User: The target is a Streptomyces type II toxin-antitoxin prevent-host-death family antitoxin, possibly one domain of it: METTSGSADDLRSGWSPVLTRVRLKAAHHVVTRHGHAAAVLVPAAWHAQAGGTVTDTITAETAVRGLSDLLDRAQGGEHVAVTHRGKPAAVAVPPEWHAQTTSSAPDDRADTTAQAVTDPT

The starting binder is a nanobody: QLQLVESGGGLVQAGGSMRLSCAASGSIINYDMGWHRQAPGKQRELVAAIVMGLTYDDDSVKGRFTISRDNTKNTVYLQMNSLKVEDTAVYYCARYDYTPSGLIFYWGQGTQVTVSS

Co-folded model of the target and the binder:
Amino acid sequence: METTSGSADDLRSGWSPVLTRVRLKAAHHVVTRHGHAAAVLVPAAWHAQAGGTVTDTITAETAVRGLSDLLDRAQGGEHVAVTHRGKPAAVAVPPEWHAQTTSSAPDDRADTTAQAVTDPT
Amino acid sequence: QLQLVESGGGLVQAGGSMRLSCAASGSIINYDMGWHRQAPGKQRELVAAIVMGLTYDDDSVKGRFTISRDNTKNTVYLQMNSLKVEDTAVYYCARYDYTPSGLIFYWGQGTQVTVSS
């Protein structure tokens, strides 16, 4: 699992690169505000497999315009899905939930060489 | 079935330029597309993508590589400038399919790029 971190201000100015890393590199991105984790952006598939429950869904455009609200909601315990063209892109989750979820399950899939997605023919 | 065919790879001197092409057998106009690369003994890594109509270049190639598309030709390009020996890899075109259960990559066969010093 790859984890990156950045401030809310960095995310506002560079939202697209962060979403691209979460979607295409399966990265977990910690968003900080005043030096403290405010939310974690996680891949939607990972979130579902980890047993997360989405409480609301917003578009990427709405998330960018209302980033402070999104972070407030995540700090308040909400899991907010972000979509692009009606399709899941990421989920903003509470930092405490993320920490408990990633630390409470042994990662038996630590073998990162086992599976490559190849072109179907 | 979708087929992606990369071309334009080969041998190039460090500091040189090269343009890769990826021809798709079907329309790409409504799909996010990208280029990934795999050096020997390493995992396949994202190089550049067009996602939600915006271009992205990975930090490893920031400012040197540019992805573009020509929807009328169903073709995606990767312009590679200021090439370095560490850019040596097989380069793969990808189409991304976002499903409720996850992201699916449709890969091409790959084209070899070799950068000599």

How does it sit?

Advisor: The structures and binding effects here are computed rather than measured, and may be mistaken. Numbering is sequential along each chain, not by an antibody scheme.

The nanobody lies along a target helix. Its framework L46 and CDR3 residues Y96 and L103 gather around target L24, while its Y98 rests against target R23 and K87. In CDR2, M52 meets target A60 and H84. Binder D32, D58 and D59 form salt bridges with target R23, K25 and R21, respectively.

User: Each step mutates the incumbent, the best binder so far. Initially, Y56 covers target P17 and T20, and L103 touches target L24. After Y56D+L103T, is binding tighter or weaker?

Advisor: Much tighter, the prediction says, so this becomes the incumbent. D56 only grazes target P17, while T103 hydrogen-bonds to the backbone of target R23. Binder V51 gains contacts with target S16 and T20, and binder P100 with target P88. The small polar threonine may seat CDR3 better, but this step cannot separate the mutations.

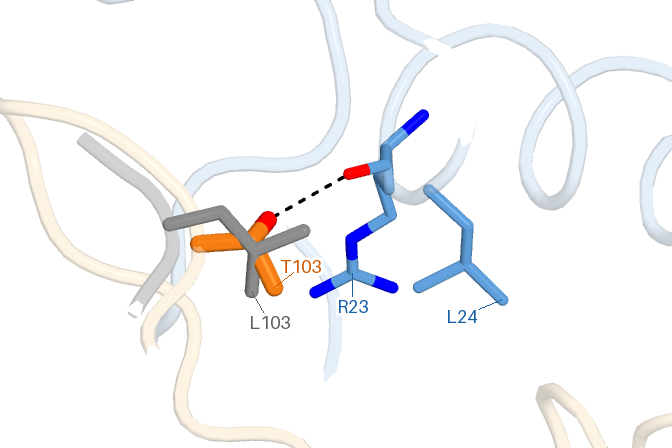
L103T beside target R23 and L24, with the old side chain gray, the new one orange and target residues blue. Here and below, any dashes link polar atoms that lie close in one sampled model; the description keeps to bonds found in a majority of the models.

User: I'm thinking about T103E, replacing the threonine bonded to target R23. Worth it?

Advisor: Probably not; binding is predicted to fall sharply, so T103 stays. No reliable pose emerges. Glutamate is longer and, unlike threonine's hydroxyl, cannot donate a hydrogen bond, which may matter beside the target backbone.

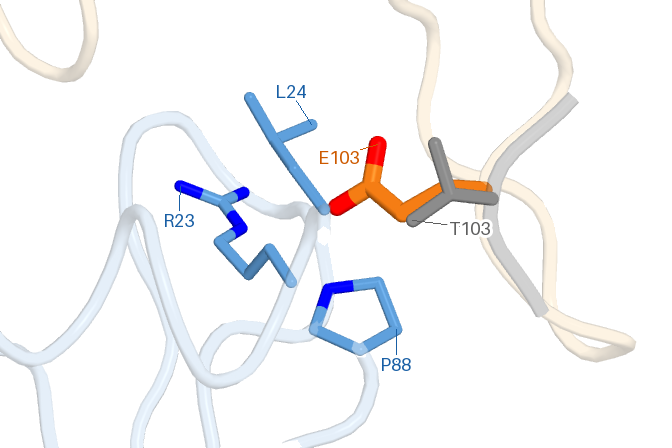
T103E near target R23, L24 and P88.

User: Binder I29 has no consistent target contact. Say whether I29S hurts or helps.

Advisor: Neither, by prediction, and I29 is kept. S29 also finds no steady partner, probably because it lies outside the interface. Farther off, binder I104 and Y106 now touch target V117, and binder F105 touches target A114, without evident benefit.

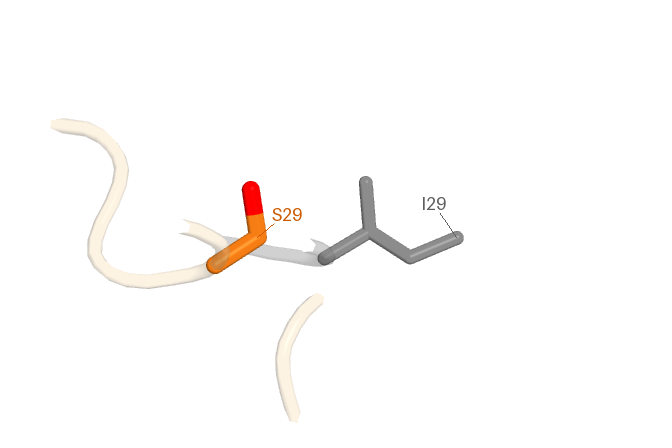
I29S, with no target residue close enough to draw.

User: In the incumbent, D32 pairs with target R85, while V51 touches target T20 and bonds through its backbone to target S16. Does D32Y+V51S bind more or less avidly?

Advisor: Far less, it seems from the modelling, and the pair is dropped. The binder has no dependable placement. Losing either the charge pair or valine's nonpolar contact could be responsible.

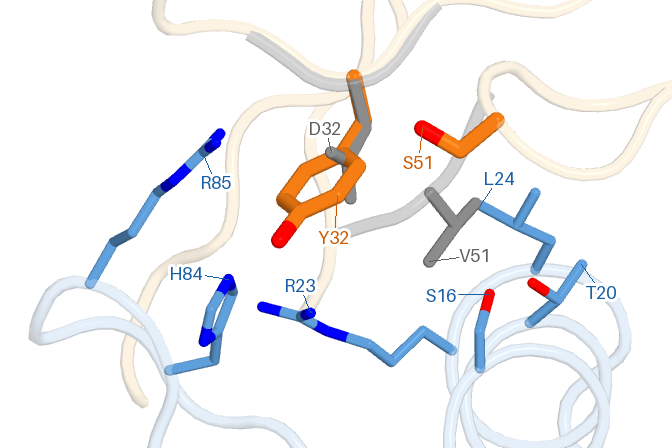
D32Y+V51S among target S16, T20, R23 and R85.

User: Binder Y98 leans on target R23 and K87. Is Y98N worth making?

Advisor: Probably not; a large loss is predicted, with no convincing pose. Asparagine is likely too short and polar to replace a ring lying against the long stems of those side chains.

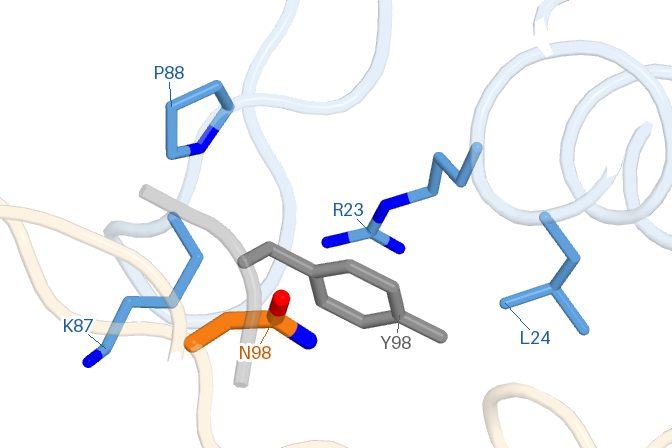
Y98N with target R23, L24, K87 and P88.

User: Does Y96L hurt or help, given that Y96 presses on target L24?

Advisor: It hurts predicted binding badly, and the complex becomes uncertain. Leucine is still hydrophobic, so the position may need tyrosine's reach or flat shape.

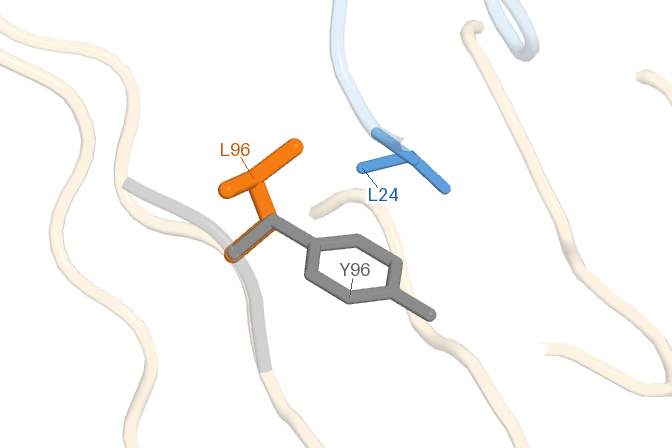
Y96L next to target L24.

User: Binder F105 also contacts target L24. After F105R, is the hold stronger or weaker?

Advisor: Much weaker, as modelled, so F105 stays. No trustworthy pose is available, but a positive charge plausibly suits neither that leucine nor the neighboring target R23.

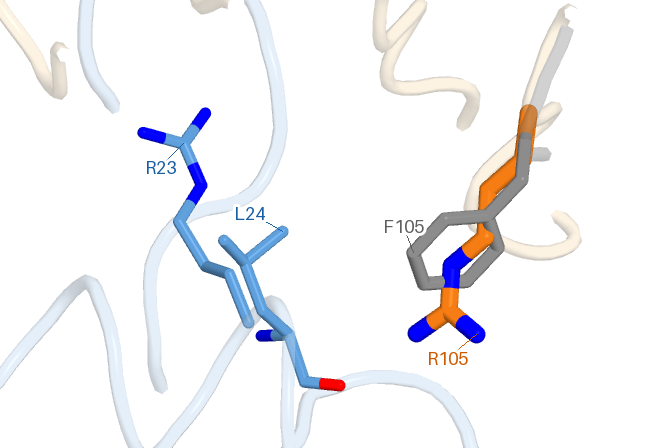
F105R beside target R23 and L24.

User: Consider V51W, at the valine that meets target S16 and T20. Worth it?

Advisor: Probably not; computed binding drops steeply, and the binder cannot be placed reliably. Tryptophan may be too bulky where CDR2 runs so close to the helix.

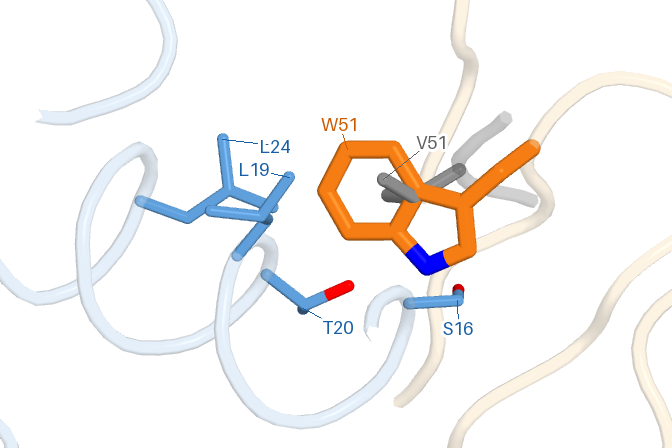
V51W with target S16, L19, T20 and L24.

User: Binder L54 touches target S16, and binder Y98 still lies against target R23 and K87. Say whether L54E+Y98F hurts or helps.

Advisor: It helps predicted binding, and both mutations join the incumbent. E54 keeps the contact with target S16, while F98 rests on target R23 and L24. Shedding the hydroxyl may let the ring settle toward the leucine, and glutamate may suit this basic target. Neither mutation can take sole credit.

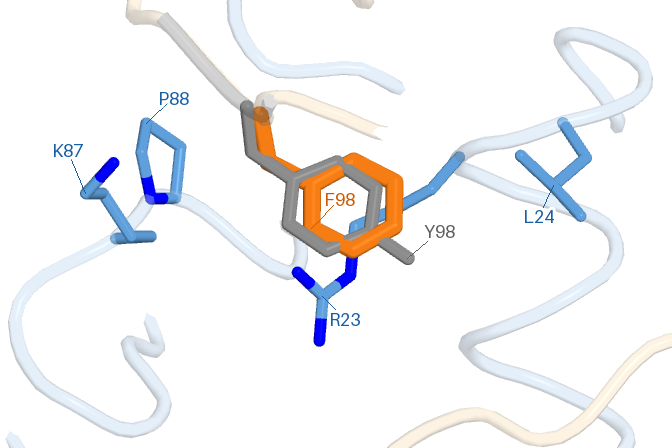
Y98F among target R23, L24, K87 and P88.

User: Now M52 touches target H84, and F105 contacts target L24 while sharing a backbone hydrogen bond with target V117. After M52R+F105Y, does the binder hold more or less tightly?

Advisor: Far less tightly, in the prediction, and neither is kept. With no credible pose, the cause is open: arginine may be repelled near target R85, or the added hydroxyl may fit poorly in a nonpolar contact.

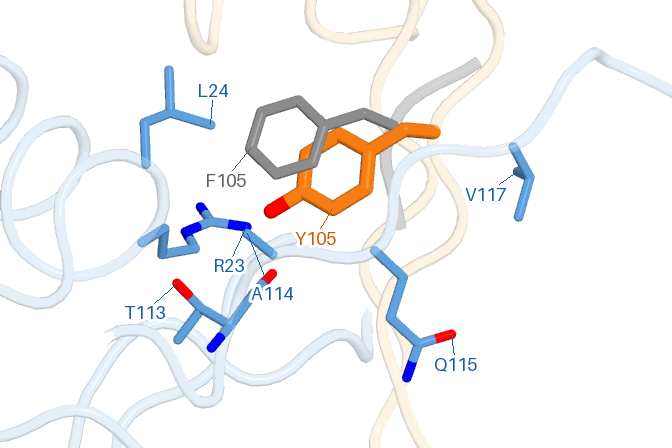
F105Y near target R23, L24, A114 and V117.

User: Binder F98 covers target R23 and L24, and binder P100 meets target P88. Would F98Q+P100G pay off?

Advisor: Probably not; binding is expected to fall a long way, and the arrangement is unresolved. Both rings disappear, which could remove packing surface and loosen CDR3.

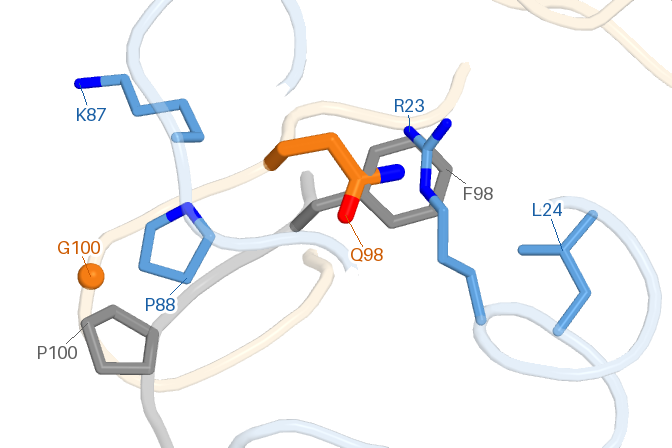
F98Q+P100G with target R23, L24, K87 and P88.

User: Binder V51 sits on target T20, and binder T103 bonds to the backbone of target R23. Does V51A+T103Q hurt or help?

Advisor: It hurts greatly, by prediction. The binder adopts a different pose, with A51 against target K25. Its Q103 touches target G6 and D10 and hydrogen-bonds to target S5 and H29. These contacts probably reflect loss of the original fit, through either mutation or both.

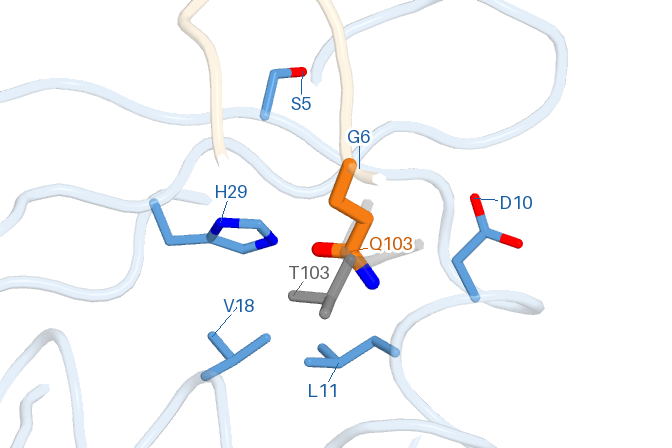
T103Q near target S5, G6, D10 and H29.

User: Binder D58 forms a salt bridge with target K25. After D58N, is binding stronger or weaker?

Advisor: Much weaker, as computed, so D58 stays. N58 hardly reaches the lysine. Asparagine is about the same size as aspartate but neutral, which points to the charge as what matters.

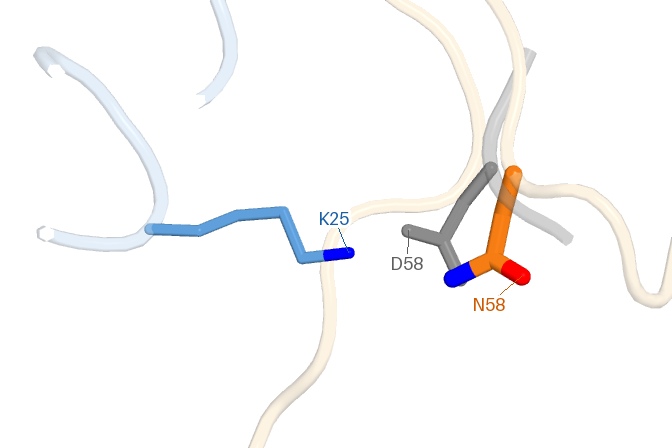
D58N beside target K25.

User: Binder D56 now touches target P17 and forms a salt bridge with target R21. Is going back with D56Y worth it?

Advisor: Probably, yes. A gain in binding is predicted, making this the incumbent. Y56 spreads across target P17, T20 and R21, and that broad contact apparently outweighs the salt bridge. This also suggests that L103T drove the first step's gain, although the surrounding sequence has since changed.

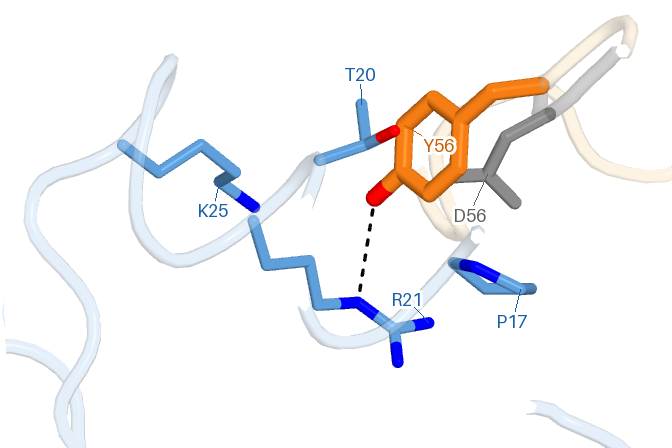
D56Y with target P17, T20, R21 and K25.

User: Here binder M52 rests against target L19 and H84. Say whether M52G hurts or helps.

Advisor: Neither; modelled binding is about the same, and M52 is retained. The G52 backbone hydrogen-bonds to target R85, and binder E54 trades packing for a hydrogen bond with target S16. Those bonds may compensate, or methionine may contribute little.

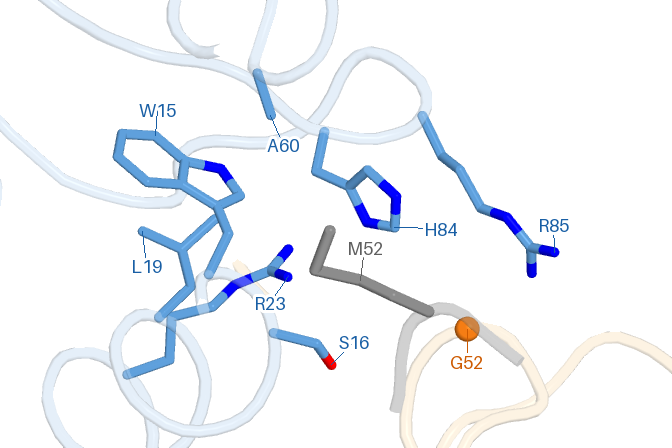
M52G among target S16, L19, H84 and R85.

User: Binder F98 contacts target R23 and L24, while binder I104 has no steady partner. Does F98W+I104G bind more or less avidly?

Advisor: Far less, the prediction suggests. W98 reaches target R23, L24 and K87, and G104 brushes target Q115, but binder D97 loses its salt bridge to target K87. The larger ring may disturb that pairing, or glycine may slacken the loop.

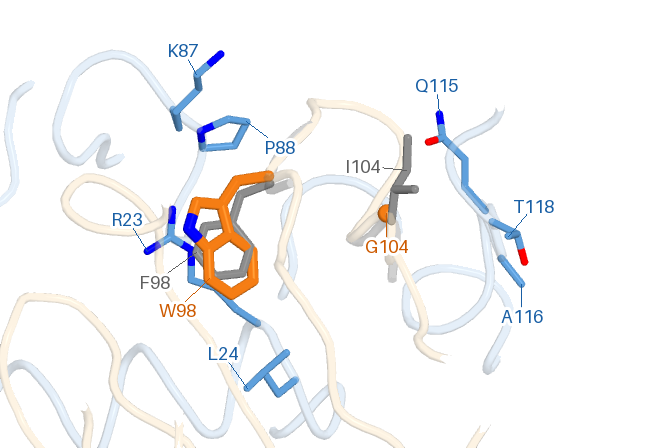
F98W+I104G near target R23, L24, K87 and Q115.

User: Binder V51 and E54 touch target T20 and S16, respectively. Is V51F+E54A worthwhile?

Advisor: Probably not; a large drop in binding is expected. F51 still meets target T20, A54 only skims target S16, and binder M52 exchanges target L19 for R85. Added bulk may shift CDR2, or the glutamate may be missed.

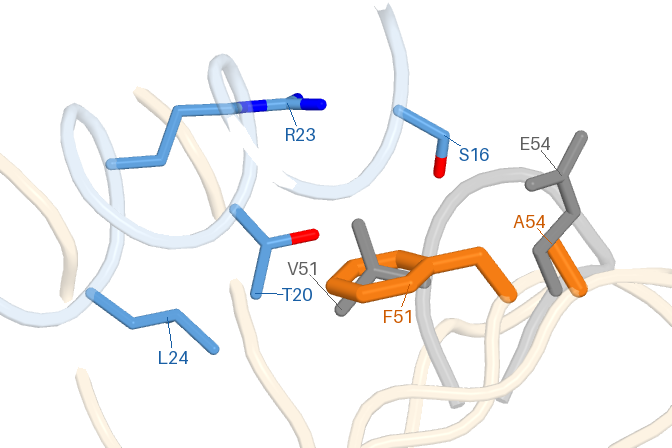
V51F+E54A with target S16, T20, R23 and L24.

User: Binder T99 and G102 just graze target P88 and A45, respectively. Does T99F+G102S hurt or help?

Advisor: It hurts predicted binding severely, so the incumbent stands. Both new residues make the same faint contacts. Binder E54 gains a hydrogen bond to target S16, but binder D97 and T103 lose their bonds to target K87 and R23. A change in CDR3's shape could explain those indirect losses.

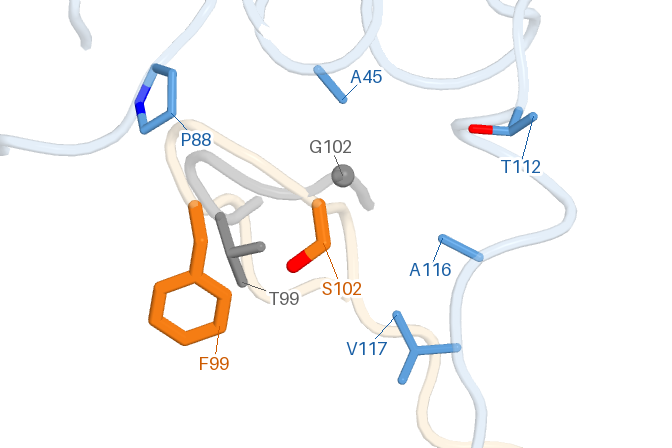
T99F+G102S near target A45, P88, T112 and V117.

User: Which design ranks highest, and what does this target want?

Advisor: The best carries L54E+Y98F+L103T and is predicted to bind far better than the start, with a confidently modelled interface: QLQLVESGGGLVQAGGSMRLSCAASGSIINYDMGWHRQAPGKQRELVAAIVMGETYDDDSVKGRFTISRDNTKNTVYLQMNSLKVEDTAVYYCARYDFTPSGTIFYWGQGTQVTVSS

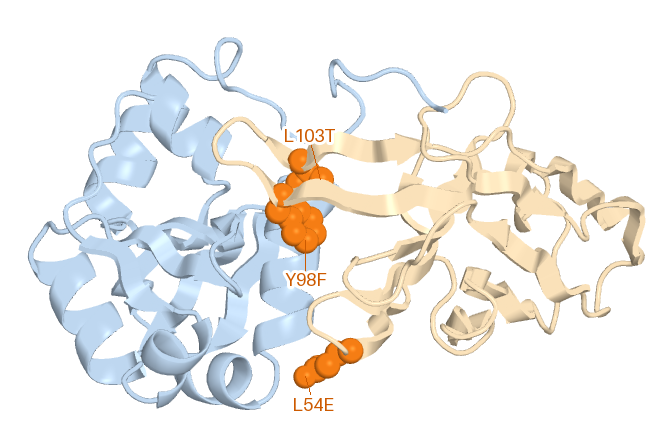
The whole final complex, with the target pale blue, the binder pale orange and side chains that differ from the start as orange spheres.

The predictions favor a nonpolar, largely aromatic cluster around target L24, made of binder L46, Y96, F98 and F105. Along the same helix, they favor a compact valine at binder position 51 against target T20, and tyrosine at binder position 56 across target P17, T20 and R21.

The favored polar contacts are a threonine at binder position 103, bonded to the backbone of target R23, and a negative charge at binder position 58, facing target K25. Binder D97 pairs with target K87, and binder E54 and P100 touch target S16 and P88, though none of these three is tested alone. Binder positions 29 and 52 each tolerate a smaller residue.

The predictions argue against neutralizing binder D58, replacing the rings at 96, 98 or 105 with nonaromatic side chains, putting great bulk at 51 or placing glutamate at 103. Even CDR3 positions with little target contact deserve caution, since they may hold their bonding neighbors in place.